# Side-chain replacements in a nanobody against an archaeal death-on-curing toxin

The starting design was a 122-residue nanobody (VHH) modelled against an archaeal toxin of the death-on-curing family, part of a type II toxin-antitoxin system. All structures and binding changes described here were computed, not measured.

Target sequence: MWEKISVKDILSINQQFDRGSVVNKGSLEYALKQANQTKSWLKACALLVRAVLIDHVFEEGNKRTAAGIMVAFFEQQQLTYDPELVAKTITDILMKNITSITQIERRITHAIIR

Starting nanobody: EVQLVESGGGVVQPGGSLRLSCAASGFTFDVLVMYWYRQAAGIERELIASITVTGRIRYADSVKGRFTISRDNSENTMYLQMNSLRAEDTGLYYCVKQIFKGRYSPRLYNVWGQGTLVTVSS

In silico complex, binder last:
């Protein structure tokens, strides 16, 4: 189980380094609805990361916001992770235009250190 | 370059309290997670508390209920209130901030302070 994440939580991550200016509200709201319906924290994380990166949810800071989302989920799950692999995951999803939730989930788990 | 400076360490008797603070000198930006680690002699560093930008807080079982982490988001300053101190709390306490390397990169790295010494003894 995982604790639900709100619009305010996503905005607060972007607001660390920008204004929280959403330019694709529909994609953000849809991704949050789907994320809050699943019991899988990993799927929820993947849905939100995909929306922010692929659908360009924010005016600025989408890569950093996506990295912040991964970290927020890892910290909630009390997992240890490699910050360099977090960055690599974000870059790979963007450069390879990865839209499959299952593939994004797999890549996210590669940043976890056991 | 970002440098972290811890303060508030010292010598205290068992049952006493200390408040540690962590200030950055130079630029301070884009902090995602703030941590306190401690290290006793001959032992690996232990994560004892963390706080994320979303306000989620985590404590090691060894300090839960006795230590309180907090942050001042406007200054990215972090504090650790330590109550009911025990001899086993003796060690070097490190402030750590996870930050983004730049404005356009998802690259993260941890910046470590040099530590502040806490000694709990009679």
């Amino acid at each position: 189980m995982w604790e639900k994440i709100s619009v305010k939580d996503i905005l607060s991550i972007n607001q660390q380094f920008d204004r929280g200016s959403v330019v694709n509200k529909g994609s953000l709201e849809y991704a949050l609805k789907q994320a809050n319906q699943t019991k899988s924290w990993l799927k929820a994380c993947a849905l939100l990361v995909r929306a922010v990166l692929i659908d360009h949810v924010f005016e600025e800071g989408n890569k950093r916001t996506a990295a912040g989302i991964m970290v927020a989920f890892f910290e909630q799950q009390q997992l240890t992770y490699d910050p360099e692999l977090v960055a690599k995951t974000i870059t790979d999803i963007l450069m390879k235009n990865i839209t499959s939730i299952t593939q994004i989930e797999r890549r996210i788990t590669h940043a976890i250190i056991r | 370059e970002v440098q972290l400076v811890e303060s508030g360490g010292g010598v205290v008797q068992p049952g006493g309290s200390l408040r540690l603070s962590c200030a950055a000198s130079g630029f301070t930006f884009d902090v995602l997670v703030m941590y306190w680690y401690r290290q006793a002699a001959g032992i690996e560093r232990e994560l004892i508390a963390s706080i994320t930008v979303t306000g989620r807080i985590r404590y090691a079982d060894s300090v839960k209920g006795r230590f309180t982490i907090s942050r001042d988001n406007s200054e990215n300053t972090m504090y650790l209130q330590m109550n009911s101190l025990r001899a086993e709390d003796t060690g070097l306490y490190y402030c750590v901030k996870q930050i983004f390397k730049g404005r356009y990169s998802p690259r993260l790295y941890n910046v470590w302070g040099q530590g502040t010494l806490v000694t709990v003894s009679s």

Residues are numbered sequentially along each chain, not by an antibody scheme.

The nanobody set its three binding loops against a mostly helical surface. In CDR1, D30 formed a salt bridge with target R64, L32 lay against target G68 and V71, and Y35 hydrogen-bonded to target E75 and Y81. CDR2 covered target D9, I13 and Q16, while its R56 and R58 paired with target E3 and E75, respectively. In CDR3, F100 rested on target F17, R64 and A67, and P106 on target K63, A87 and I90.

Each trial made one or more replacements in the parent, meaning the best design up to that point, and was judged against it.

## Trial 1: Y35F/L108I

In the parent, Y35 of CDR1 hydrogen-bonded to target E75 and Y81, while L108 of CDR3 only grazed target V71, P83 and V86. The variant ranked far lower and was dropped. It could not be placed reliably on the target. Loss of the tyrosine hydroxyl is a plausible cause, but its effect could not be separated from that of L108I.

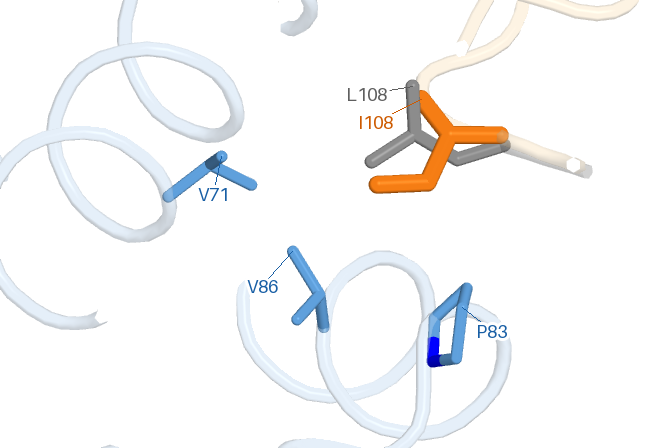
L108I beside target V71, P83 and V86, with the old side chain in gray, the new one in orange and target residues in blue. Each close-up shows one of several predicted models, with close polar atoms joined by dashes; the discussion ignores those that don't recur across predictions.

## Trial 2: R56F

Binder R56, in CDR2, formed a salt bridge with target E3 and leaned on target Q76. Predicted affinity increased, and R56F was carried forward. The new ring lay against target E3, E75 and Q76, and binder F29 and D30 gained backbone hydrogen bonds to target F17 and Q16, respectively. Exposed salt bridges often contribute little, so covering the carbon portions of these polar side chains may have been worth more.

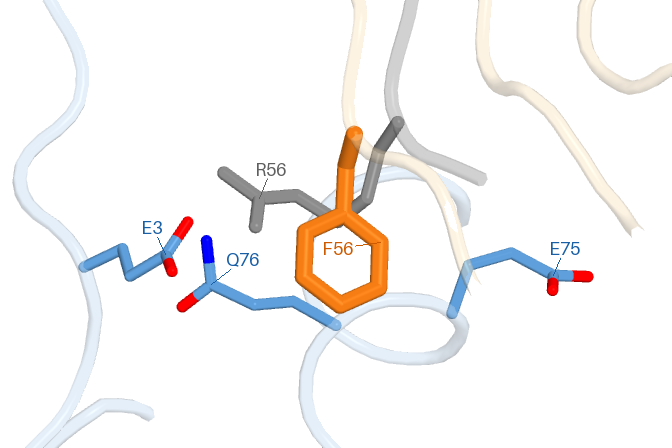
R56F with target E3, E75 and Q76.

## Trial 3: V33N

The parent's V33, in CDR1, rested against target E75. With asparagine there, the ranking was essentially unchanged, and valine stayed. N33 only brushed target V71, E75 and Y81. Elsewhere, binder R107 settled against target E84 and binder F29 left target Q16. Close packing at position 33 apparently contributed little.

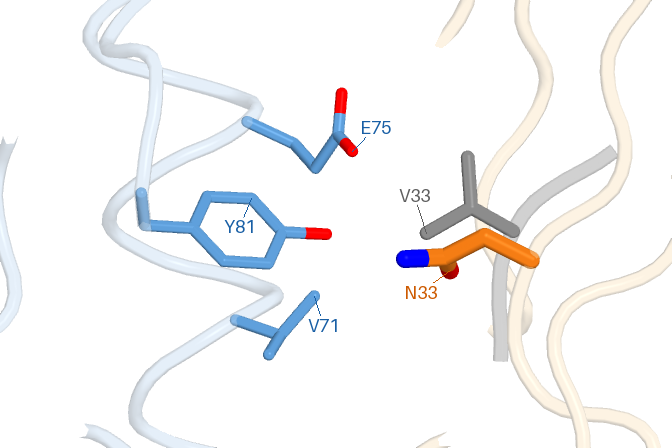
V33N near target V71, E75 and Y81.

## Trial 4: F56L/Q98F

Binder F56 covered target E3, E75 and Q76, and Q98 in CDR3 hydrogen-bonded to target Y81. The pair came out behind in the prediction and was not kept. L56 retained only target Q76, while F98 traded the hydrogen bond for packing against target V71, Y81 and P83. Reduced coverage at 56 or an awkwardly bulky ring at 98 could each have been responsible.

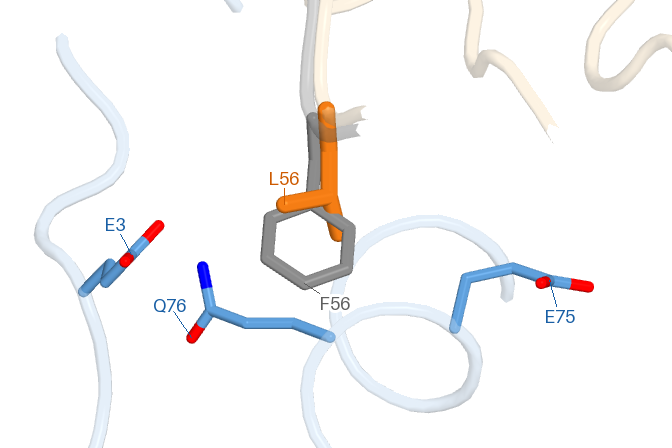
F56L alongside target E3, E75 and Q76.

## Trial 5: R58N

In this parent, R58 of CDR2 lay against target Q78. The variant ranked about level, so arginine remained. N58 hydrogen-bonded to target Q78 and the backbone of target E75, while binder F29 lost its contacts with target Q16 and F17. New surface hydrogen bonds must replace bonds to water, which may explain why these brought no net gain.

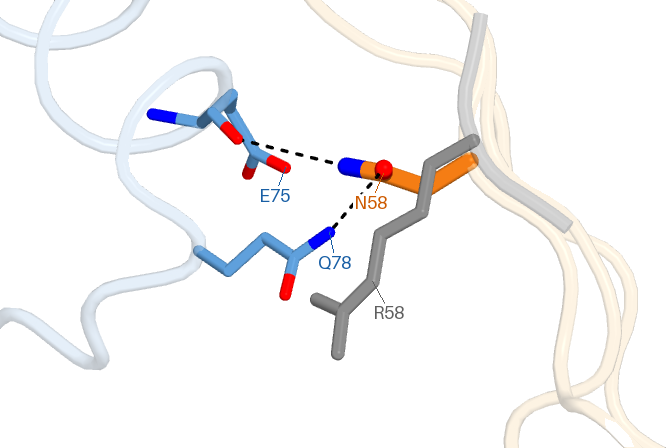
R58N with target E75 and Q78.

## Trial 6: Q98L/P106I

Both replacements fell in CDR3, where Q98 hydrogen-bonded to target Y81 and P106 touched target K63, A87 and I90. The variant was superior by the score and became the parent.

L98 packed against target V71, Y81 and P83, and I106 added target R64 to the proline's contacts. Binder L108 also reached target V86, although binder F29 and Y104 lost contacts. Better hydrophobic coverage probably outweighed those losses, but this trial could not assign the gain to either replacement alone.

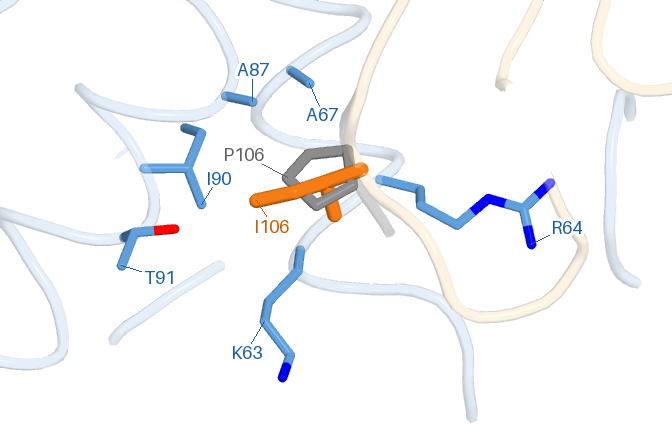
P106I among target K63, R64, A67, A87, I90 and T91.

## Trial 7: F29V/I106L

Binder F29, in CDR1, now had no lasting contact with the target, whereas I106 met target K63, R64, A87 and I90. Predicted affinity hardly moved, and the parent stood. V29 also stayed off the target, and L106 touched the same residues as isoleucine had. That patch seemed to accept either shape of aliphatic side chain.

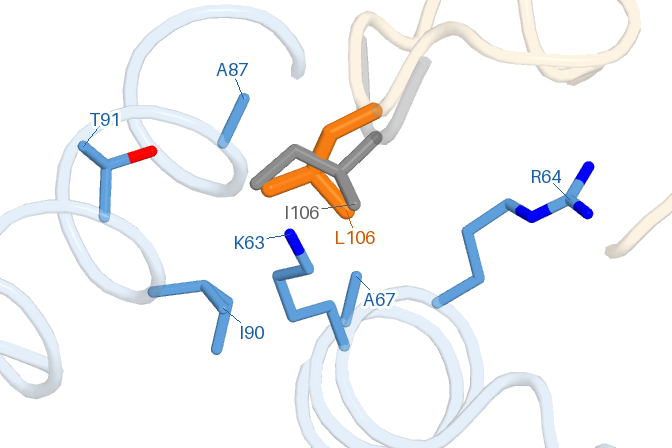
I106L among target K63, R64, A67, A87, I90 and T91.

## Trial 8: L32V

L32 of CDR1 sat against target G68 and V71. Predicted affinity decreased sharply with valine, and leucine was retained. No dependable binding arrangement emerged for the variant. Glycine leaves a hollow on a helix surface, and valine, a carbon shorter than leucine, may have been unable to fill the one at target G68.

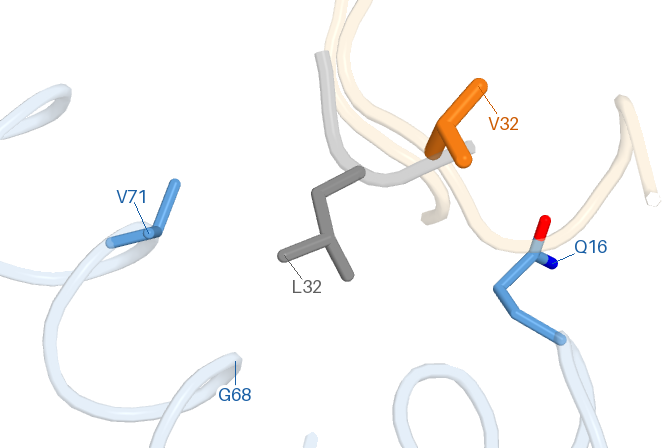
L32V laid onto the parent's pose, with target Q16, G68 and V71.

## Trial 9: V33Q

Binder V33, still in contact with target E75, was replaced by glutamine. The variant came out far behind in the prediction and was discarded. Q33 also lay against target E75, so the contacts did not explain the drop. Since the shorter asparagine had been tolerated, glutamine may have been too long for the space.

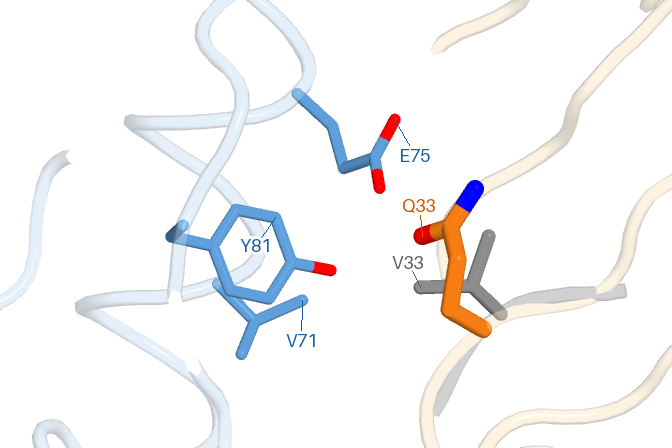
V33Q near target V71, E75 and Y81.

## Trial 10: R107D

In this parent, R107 of CDR3 made only glancing contact with target E84 and A87. Reversing its charge left the ranking about the same, and the replacement was not adopted. D107 merely skimmed target A87. The salt bridge that R107 formed with target E84 in some models therefore seemed dispensable.

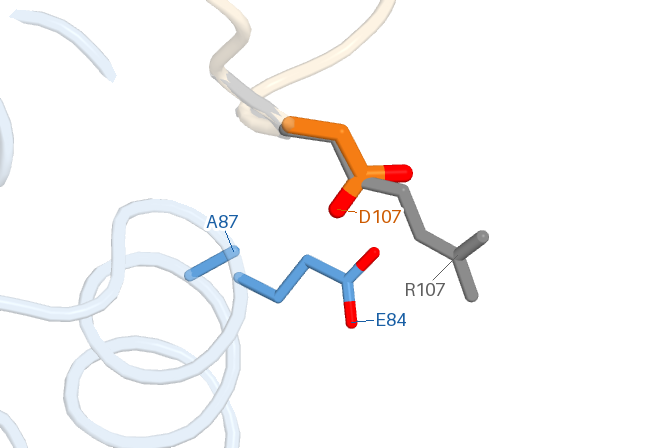
R107D beside target E84 and A87.

## Trial 11: Y35L

Binder Y35 pressed against target E75 and hydrogen-bonded to both it and target Y81. Leucine was inferior by the score, so tyrosine stayed. L35 made no persistent target contact. New hydrogen bonds from binder S50 to target E75 and from binder R58 to the backbone of target Q78 evidently did not compensate. The site probably favored both the reach and the hydroxyl of tyrosine.

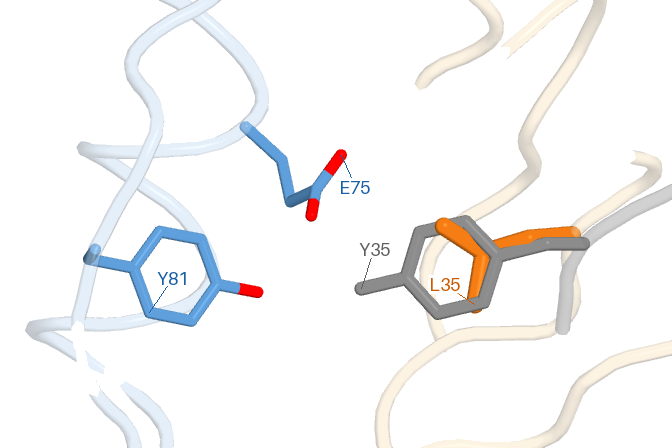
Y35L with target E75 and Y81.

## Trial 12: F29Y

F29 of CDR1 had no regular partner on the target. Adding a hydroxyl made no appreciable difference to predicted affinity, and the parent was kept. Y29 likewise found no partner, although binder K101 gained a salt bridge with target E84. As in trial 7, position 29 appeared to lie outside the working interface.

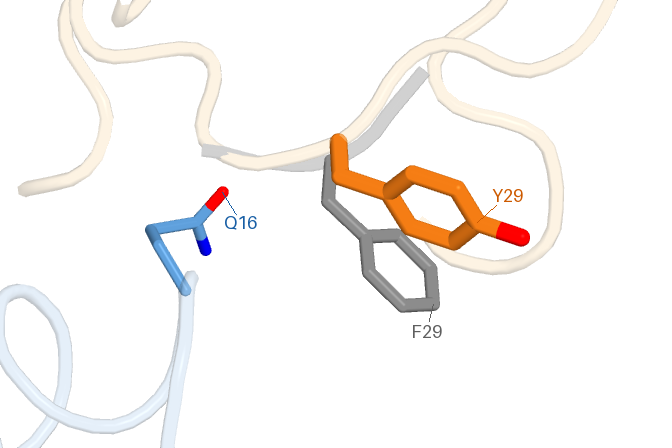
F29Y shown with target Q16.

## Trial 13: F56E/F100Y

Binder F56 lay over target E75 and Q76, and F100 in CDR3 nestled against target F17, R64 and A67. The variant ranked much lower and was set aside.

E56 still touched target Q76 but brought a negative charge close to target E3. Y100 hydrogen-bonded to the backbone of target R64 and lost target A67, while binder V53 came away from target I13. Charge repulsion was a likely contributor, although a poorer fit of the tyrosine could not be excluded.

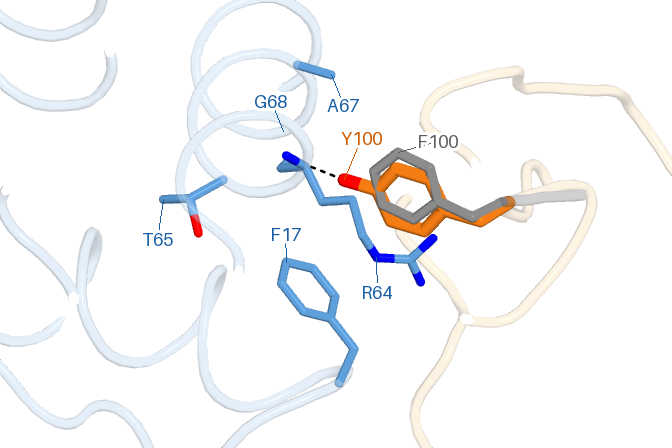
F100Y among target F17, R64, T65, A67 and G68.

## Trial 14: T52V

T52 of CDR2 touched target E75. Valine, which has a methyl in place of threonine's hydroxyl, came out even in the prediction and was not carried forward. V52 kept that contact and added target A72. The two side chains are nearly alike in shape, and the hydroxyl seemed to matter little.

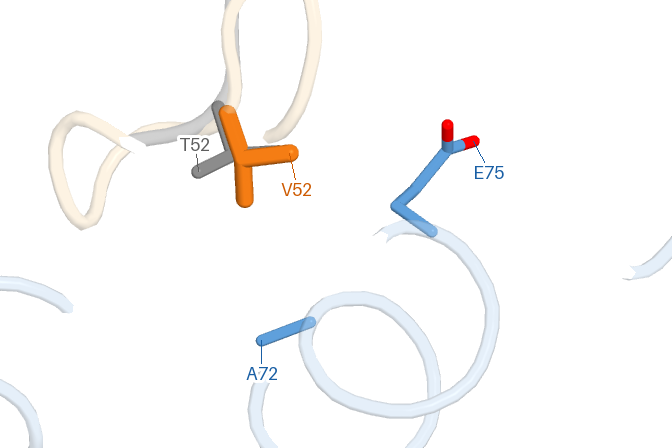
T52V beside target A72 and E75.

## Trial 15: D30G

D30 of CDR1 rested on target F17 and formed a salt bridge with target R64. With glycine, predicted affinity increased, and the variant became the parent. G30 had only faint contact with target Q16, so its contacts did not account for the gain. Perhaps stripping water from the aspartate had cost more than the salt bridge repaid, or glycine let the loop adopt a more favorable shape.

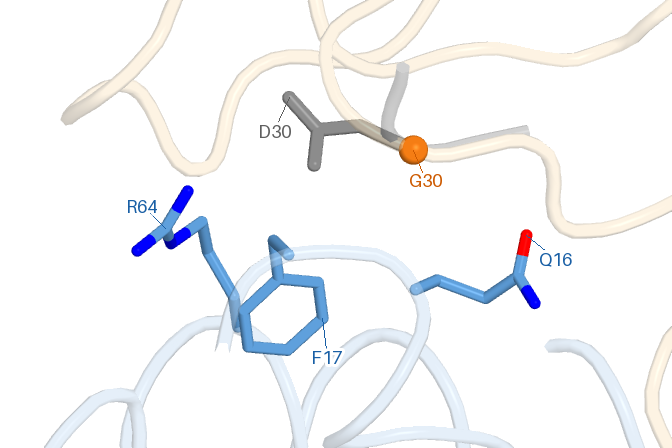
D30G with target Q16, F17 and R64.

## Trial 16: V33F/Y35L

Binder V33 and Y35 both lay against target E75, with the tyrosine hydrogen-bonded to target E75 and Y81. The pair was markedly inferior by the score and was rejected. F33 still met target E75, but L35 held no contact, and binder V31 lost a backbone hydrogen bond to target Q16. Y35L alone had cost less in the previous parent, which suggests that bulk at 33 added to the penalty.

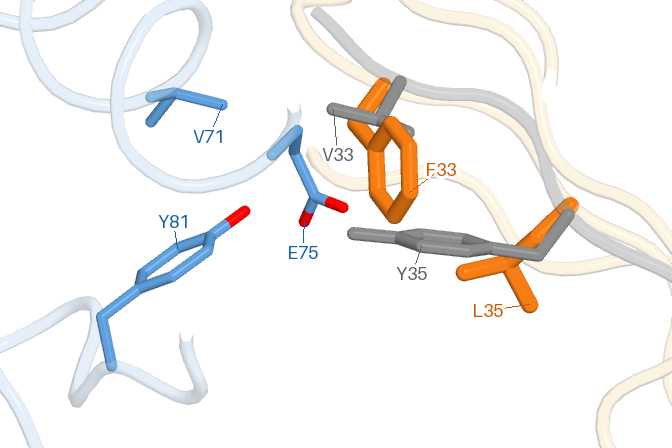
V33F/Y35L near target V71, E75 and Y81.

## Trial 17: L98N

L98 of CDR3 covered target V71, Y81 and P83. The asparagine variant ranked lower, and leucine remained. N98 barely reached target V71 and Y81 and no longer met P83. Asparagine resembles leucine in shape but is polar, so this single replacement supported the view that nonpolar packing mattered here.

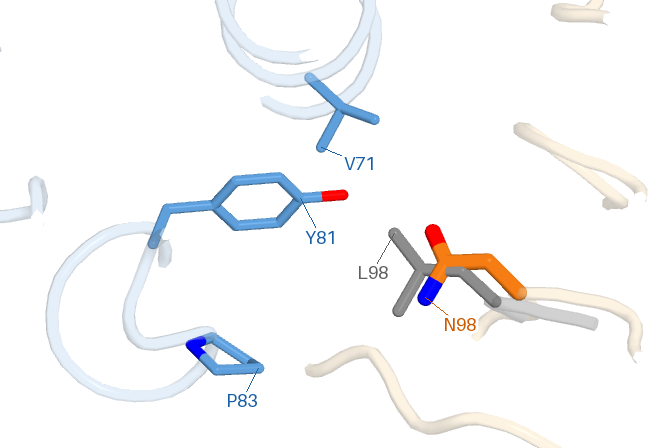
L98N beside target V71, Y81 and P83.

## Trial 18: L32I

Binder L32, lying against target G68 and V71, was exchanged for its isomer. Predicted affinity held about steady, and the parent was unchanged. I32 preserved both contacts, and binder V53 gained a backbone hydrogen bond to target S12. Isoleucine and valine both branch next to the backbone, so the loss in trial 8 more likely reflected size than branching.

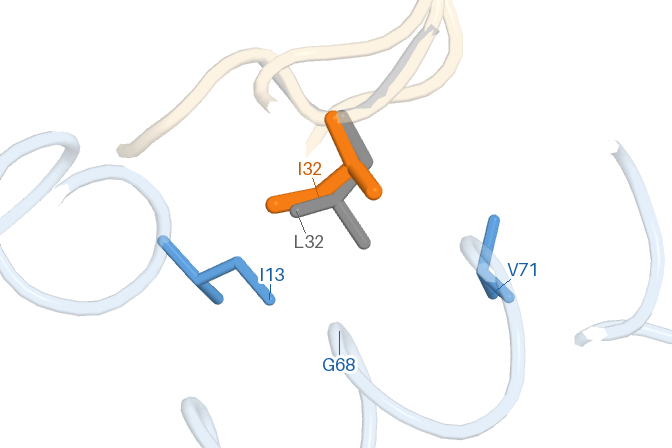
L32I with target I13, G68 and V71.

## The final design

The best design was that of trial 15, which carried D30G/R56F/Q98L/P106I. It ranked far higher than the start, and its interface was predicted with confidence.

Final nanobody: EVQLVESGGGVVQPGGSLRLSCAASGFTFGVLVMYWYRQAAGIERELIASITVTGFIRYADSVKGRFTISRDNSENTMYLQMNSLRAEDTGLYYCVKLIFKGRYSIRLYNVWGQGTLVTVSS

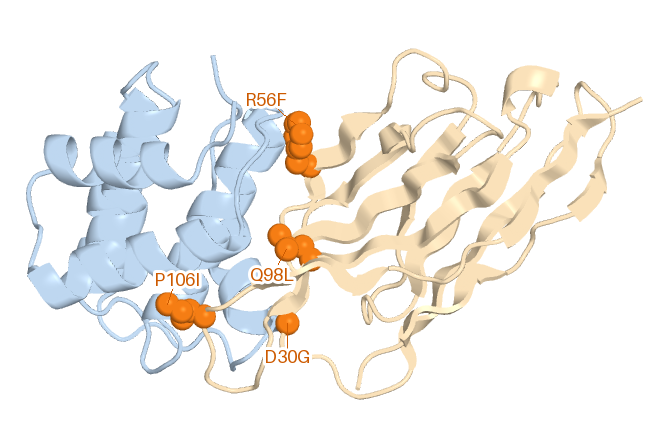
The whole final complex, with the target in pale blue, the binder in pale orange and the side chains that differ from the start as orange spheres.

## What this target wants from a binder

The predictions favor well-fitted nonpolar side chains around a polar anchor, binder Y35, which hydrogen-bonds to target E75 and Y81. They favor leucine or isoleucine at binder position 32, over target G68 and V71, phenylalanine at 56, over target E75 and Q76, and leucine at 98, against target V71, Y81 and P83. Isoleucine or leucine at 106 appears to suit the patch around target A87 and I90, and F100 covers target F17, R64 and A67, though neither position was varied alone.

At binder position 30 the predictions prefer glycine to aspartate, and at 33 a compact residue such as valine or asparagine. Positions 29, 52, 58 and 107 tolerated the replacements tried.

In the binder, the predictions argue against shortening 32 to valine, placing a long or bulky side chain at 33, giving up tyrosine at 35 or putting asparagine at 98. Less certainly, they disfavor an acidic residue at 56, close to target E3. They give little reason to preserve salt bridges for their own sake, since removing those at binder positions 30 and 56 raised predicted affinity.